The target is a nuclease from the Terrabacteria group.

Target sequence, possibly a single domain of the protein: MSRTISSTVHPIQRCMAASNPAAWWDGLVIDADGAKVTVALLNGTTVELRVVGPAVDIAVGEPVAYHPVAELLSAAAITTTARAA

Starting minibinder sequence: SEEEIRAMKRARISELTKNNLKAIKIILDDLNDTYDNVDEVSLEQMIEFVKKQPKLSKREKKDVILILKLIDALE

Computed backbone of the complex, before any changes:
């Protein structure tokens, strides 16, 4: 029970990601300040994201995956909506 | 069969979603500006939101509404 879906992800976002799995980019969190999370992507770019669902604690140094089309950020424990700032 | 019908629905959802990604993203952006938790928005509310979106064409509205109905039917 617990930590699953306090993140705000609509089923259509899951369908977007499933229909376009190649758009996932692996990265590392390099800064986290409240709802703002900065991710250094392995493609060499850095993105600043606004994470929806304020109870989400994503730590600096945590490996994550970012789907820019579906607006998803996936960490070890949760997946949540993440909008580019 | 029932599983065959489910597989056809998933394939159709995948195709429609892939062809309408930009329209769906417009809807998601507006939803996130309106609601704190988009997963709490009912199917009926989503359909009304799509119908009222001036940035979408008639075809895009029809396709997105169909995607939403197909997702709901699989639940």
């Amino acid at each position: 029970m617990s930590r699953t879906i306090s993140s705000t992800v609509h089923p259509i976002q899951r369908c977007m990601a499933a229909s376009n799995p190649a758009a996932w980019w692996d990265g590392l969190v390099i800064d986290a300040d409240g709802a703002k999370v900065t991710v250094a992507l392995l493609n060499g770019t850095t993105v600043e994201l606004r994470v929806v669902g304020p109870a989400v604690d994503i730590a600096v140094g945590e490996p994550v995956a970012y789907h820019p089309v579906a607006e998803l950020l996936s960490a070890a424990a949760i997946t949540t909506t993440a909008r580019a700032a | 069969s029932e599983e065959e019908i489910r597989a056809m629905k998933r394939a159709r959802i995948s195709e429609l979603t892939k062809n309408n990604l930009k329209a769906i993203k417009i809807i998601l952006d507006d939803l996130n500006d309106t609601y704190d938790n988009v997963d709490e928005v009912s199917l009926e509310q989503m359909i009304e939101f799509v119908k009222k979106q001036p940035k979408l064409s008639k075809r895009e509205k029809k396709d997105v509404i169909l995607i939403l109905k197909l997702i709901d039917a699989l639940e």

Every structure and every effect on binding described here is computed rather than measured.

The first variant carries N32V in helix 1 of the binder, where the asparagine rests against R83 on a target strand. Predicted binding is much stronger, and this variant becomes the incumbent, the design on which further mutations are made. V32 keeps the contact with R83 and also reaches target V52 and T81, while binder K25 gains a hydrogen bond to the backbone of target V69. A compact, nonpolar side chain probably suits this patch better than an amide, which is costly to take out of water.

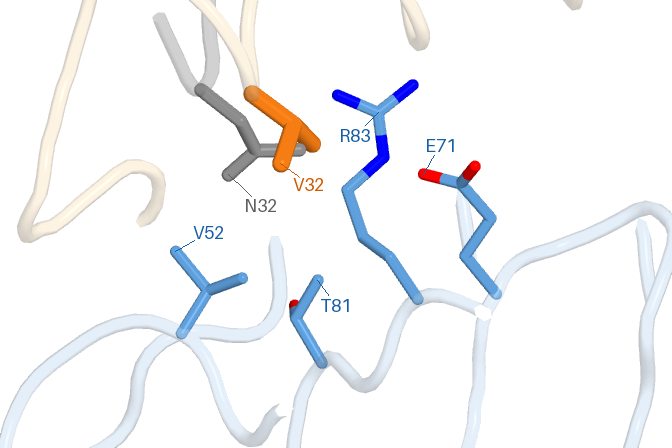
N32V beside target V52, E71, T81 and R83, with the old side chain in gray, the new one in orange and target residues in blue. Only one of the repeated predictions is pictured each time, with dashes for its possible hydrogen bonds; a bond that most other predictions lack is treated as absent in the text.

T17W replaces a small helix 1 residue that touches target C15 and S19. The variant has weaker predicted binding and is set aside. The tryptophan adds contacts with target I12 and M16 and a hydrogen bond to S19, but binder I13 loses target C15, and binder K25 loses both target M16 and its salt bridge to E71. The large ring may gain its own contacts by displacing the rest of the helix.

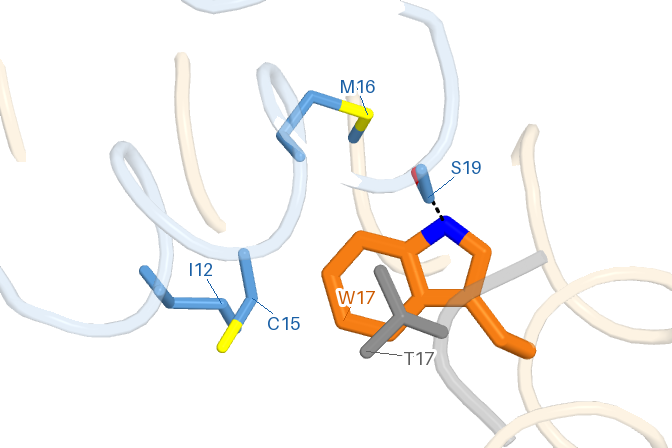
T17W with target I12, C15, M16 and S19.

Also in helix 1, L31M changes a leucine that lies against H10 in a target loop. Predicted binding is about the same, so the incumbent keeps L31. Methionine touches the same histidine, which suggests that either of these similarly sized nonpolar side chains can fill the space.

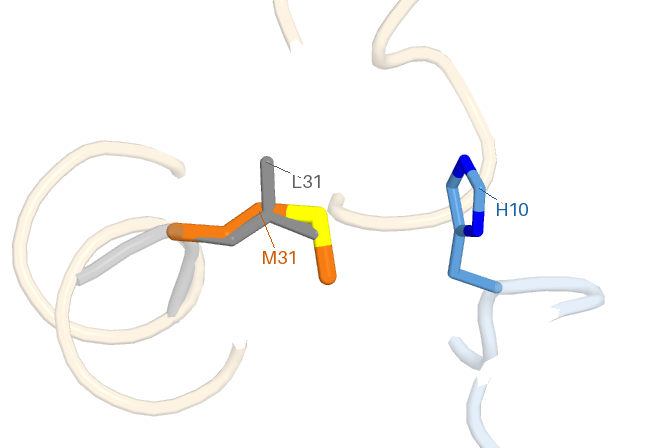
L31M next to target H10.

V38P puts proline into a binder loop, where the valine contacts target T8 and V9. The result is weaker predicted binding, and V38 stays. The proline meets target V52 instead, while binder K25 and L28 lose contact with target M16 and E71, respectively. Because proline restricts the backbone, it may reshape the loop and disturb the neighboring helix.

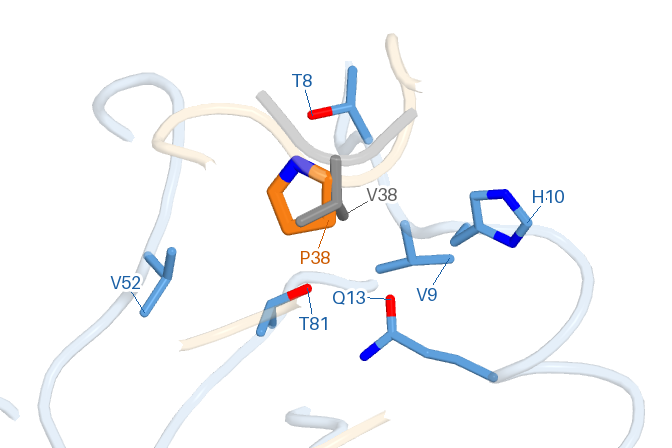
V38P among target T8, V9, H10, Q13, V52 and T81.

The next variant combines L31Y with I71K. Binder L31 touches target H10, and I71, in helix 3, covers target P11, I12 and C15. Predicted binding is much weaker, and neither mutation is kept. The binder cannot be placed reliably on the target, so there are no new contacts to interpret. A charge on that nonpolar patch could be responsible, as could crowding by the tyrosine, but the two effects cannot be separated.

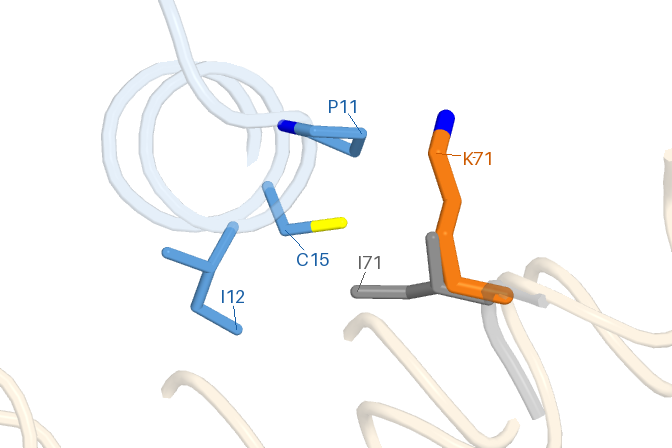
I71K with target P11, I12 and C15, the variant being overlaid on the incumbent's pose.

L28Y alters a helix 1 leucine surrounded by target Q13, M16, A70 and E71. With stronger predicted binding, this variant becomes the incumbent, carrying N32V and L28Y. The tyrosine lies against target I12, Q13 and M16 and forms hydrogen bonds to Q13 and R83. Its ring offers a nonpolar face while its hydroxyl can reach polar partners. That combination apparently outweighs the loss of the salt bridges from binder K25 to target E71 and from binder D29 to target R83.

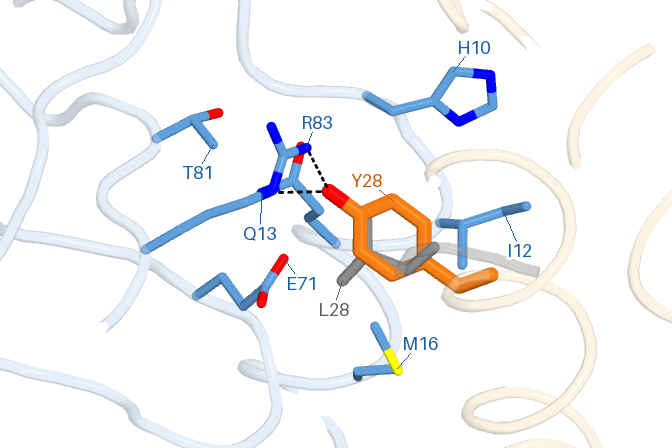
L28Y amid target H10, I12, Q13, M16, E71, T81 and R83.

I67F and E75Q are introduced together. In the incumbent, I67 in helix 3 has no consistent contact with the target, and the terminal E75 forms a salt bridge with target R14. Predicted binding is stronger, and both mutations are carried forward. F67 reaches target I12 and C15, as binder I13, I24 and I71 give up contacts there, while Q75 has no lasting partner. The ring's coverage of this nonpolar patch is a plausible explanation, although neither mutation is tested alone.

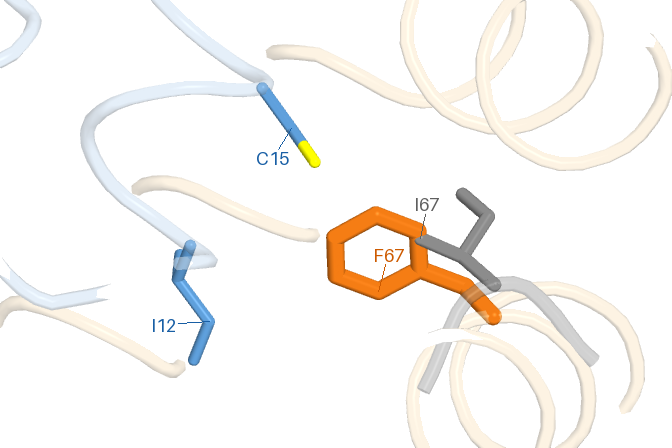
I67F beside target I12 and C15.

Y28F removes the hydroxyl from the binder tyrosine that touches target I12, Q13 and M16 and hydrogen bonds to Q13 and R83. This makes predicted binding weaker, so Y28 remains. Phenylalanine keeps the ring contacts and adds target H10, but it cannot make the hydrogen bonds. Since the two side chains differ only by the hydroxyl, the comparison is good evidence that those bonds contribute in the model.

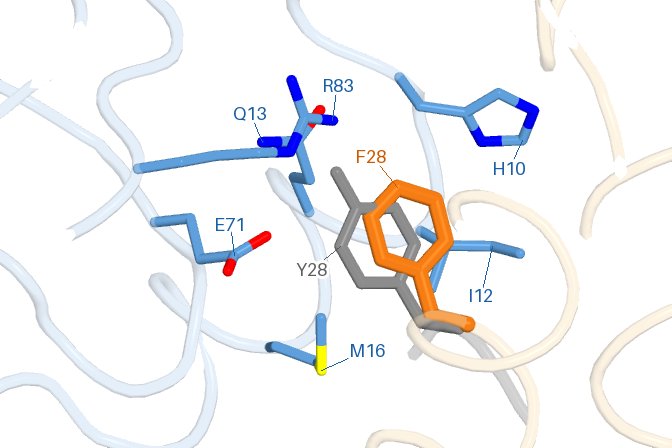
Y28F with target H10, I12, Q13, M16, E71 and R83.

In helix 2 of the binder, M46Y replaces a methionine that only grazes target I12. Predicted binding turns out much weaker, and the incumbent stands. The tyrosine contacts target H10 and I12 and forms a hydrogen bond to H10, so the contacts do not explain the result. A side chain can touch more of the target without improving the design.

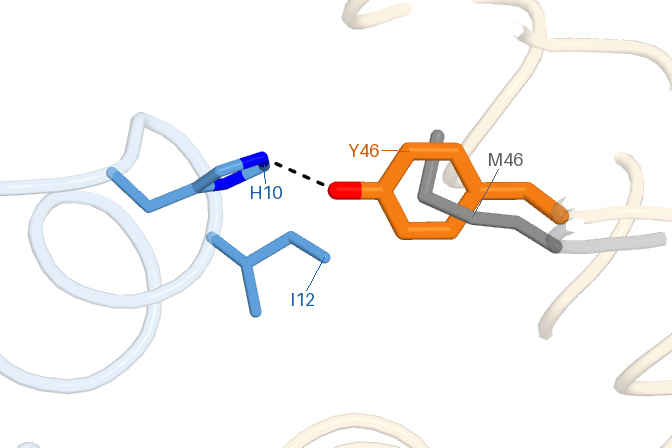
M46Y near target H10 and I12.

K18A and L21V shorten two helix 1 side chains: K18 meets target S19, and L21 meets target M16 and N20. The pair gives weaker predicted binding and is dropped. Both A18 and V21 merely brush S19, and position 21 no longer reaches M16 or N20. The shorter residues probably leave this end of the target helix less well covered, though the share of each mutation is unknown.

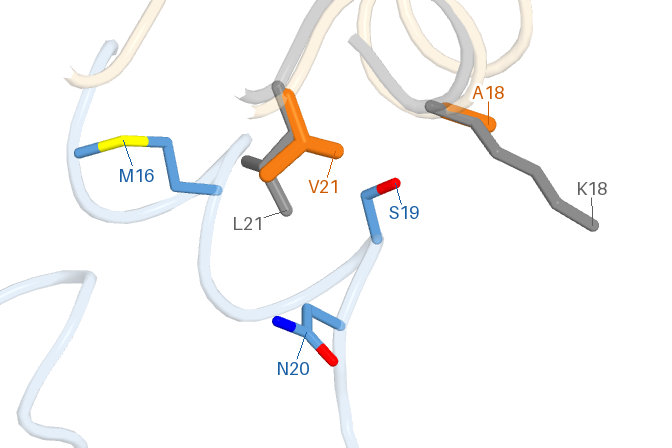
K18A and L21V with target M16, S19 and N20.

K25L changes the helix 1 lysine that lies along target M16 and V69 and hydrogen bonds to the V69 backbone. Predicted binding is much weaker, so the lysine is retained. Leucine keeps only the contact with M16. Lysine likely fits because its long carbon chain can cross a nonpolar surface and still deliver an amino group to a backbone carbonyl in the target loop. Leucine has neither that reach nor a side-chain hydrogen bond donor.

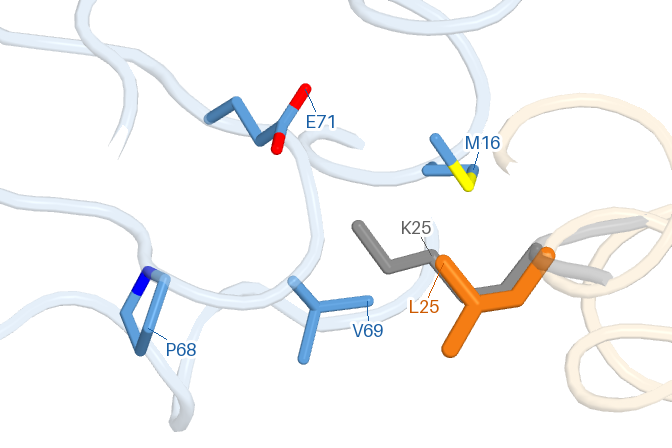
K25L beside target M16, P68, V69 and E71.

Another variant pairs K18L with Y28N. Binder K18 touches target S19, while Y28 rests on target I12, Q13 and M16 and hydrogen bonds to Q13 and R83. Here predicted binding is much weaker, and the incumbent is unchanged. No dependable arrangement of the complex emerges. Asparagine is polar but probably too short to replace the tyrosine's ring and hydroxyl, and K18L may contribute as well.

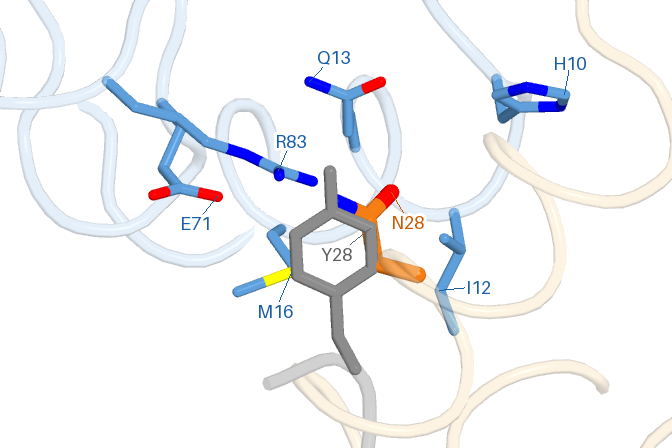
Y28N with target H10, I12, Q13, M16, E71 and R83.

Y28W puts a larger ring in place of the same tyrosine, with its hydrogen bonds to target Q13 and R83. Predicted binding is weaker than the incumbent's, and Y28 stays. Tryptophan contacts target H10, I12, Q13 and M16 and donates a hydrogen bond to E71, but the bonds to Q13 and R83 are gone. Taken with Y28F, this suggests that the position needs both a ring and a precisely placed polar group.

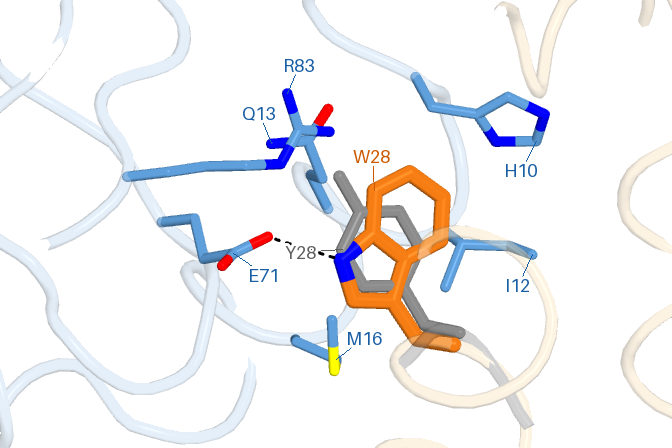
Y28W among target H10, I12, Q13, M16, E71 and R83.

In the binder loop, D39N replaces an aspartate that makes only glancing contact with target S7, T8 and H10. The mutation yields stronger predicted binding and joins the incumbent. N39 hydrogen bonds to the backbone of target S7 and T8 and settles against H10, and binder Y28 gains contact with target E71. The likely reason is that asparagine, though nearly the same shape as aspartate, can donate hydrogen bonds to backbone carbonyls, which a charged carboxylate cannot.

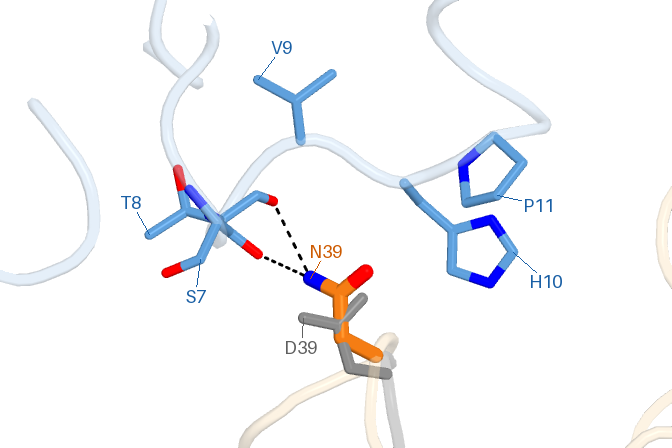
D39N alongside target S7, T8, V9, H10 and P11.

V38I slightly enlarges the neighboring binder residue, which now touches target H10. Predicted binding is essentially unchanged, and the incumbent keeps valine. Isoleucine meets the same histidine, so its extra carbon seems to be tolerated without finding anything more to cover.

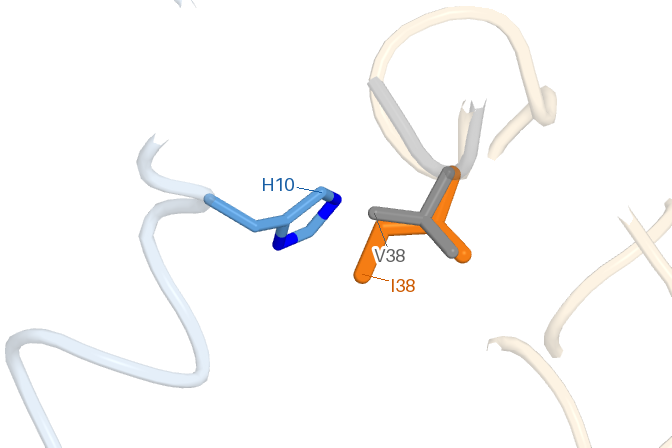
V38I next to target H10.

K25Y and F67W bring larger side chains to two binder helices. K25 contacts target M16 and V69 and hydrogen bonds to the V69 backbone, while F67 sits on target I12 and C15. Much weaker predicted binding follows, and neither mutation is adopted. The modelled placement is too uncertain to show new contacts. Losing the lysine's hydrogen bond would be consistent with K25L, but the tryptophan could also be too bulky for its site.

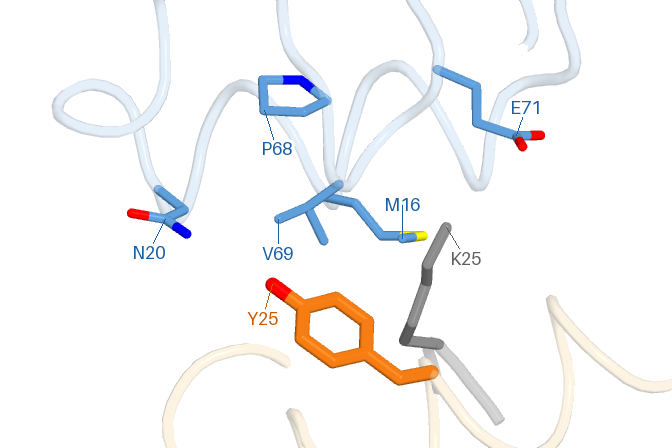
K25Y with target M16, N20, P68, V69 and E71.

I13V is combined with K25L in helix 1. Binder I13 only skims target C15, whereas K25 lies against target M16 and V69 and bonds to the V69 backbone. Predicted binding is much weaker, leaving the incumbent in place. V13 remains at the fringe of C15, and L25 touches both M16 and V69 without the hydrogen bond. K25L alone was similarly costly, so it probably accounts for much of the loss, and contact with V69 seems to be no substitute for the bond.

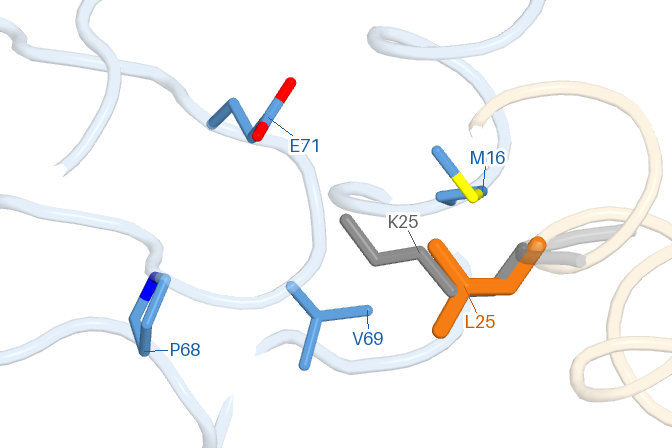
K25L near target M16, P68, V69 and E71.

The best design overall carries L28Y, N32V, D39N, I67F and E75Q. Its predicted binding is much stronger than that of the starting design, and its interface is modelled with confidence.

Final sequence: SEEEIRAMKRARISELTKNNLKAIKIIYDDLVDTYDNVNEVSLEQMIEFVKKQPKLSKREKKDVILFLKLIDALQ

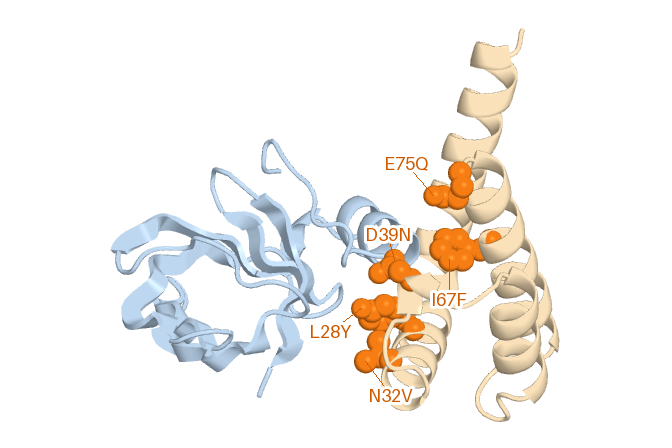
The whole final complex, with the target in pale blue, the binder in pale orange and the side chains that differ from the start as orange spheres.

Against this target, the predictions favor a binder that covers the nonpolar helix face formed by target I12, C15 and M16 and places hydrogen bonds around it. Binder helix 1 carries most of the interface. Position 28 does best with tyrosine, whose ring lies on that face and which, in the final model, hydrogen bonds to target Q13, E71 and R83. Position 25 favors lysine, which can reach the backbone of target V69, and position 32 favors a compact nonpolar residue, valine, against target R83. Binder T17, K18, L21 and I24 extend the coverage along the target helix, and F67 and L68 add to it from helix 3, although F67 is supported only in combination with E75Q. In the binder loop, the predictions favor asparagine at 39 for the backbone of target S7 and T8, and accept valine or isoleucine at 38 against target H10.

The predictions disfavor removing the hydrogen bonding groups of binder K25 or Y28, shortening K18 and L21 together, and placing tryptophan at 17 or 28, tyrosine at 46 or proline at 38. They also disfavor the pairs L31Y with I71K, K18L with Y28N, and K25Y with F67W. Extra contacts and salt bridges are unreliable guides here: the favored side chains fit the available space and bring their polar groups to suitable partners on the target.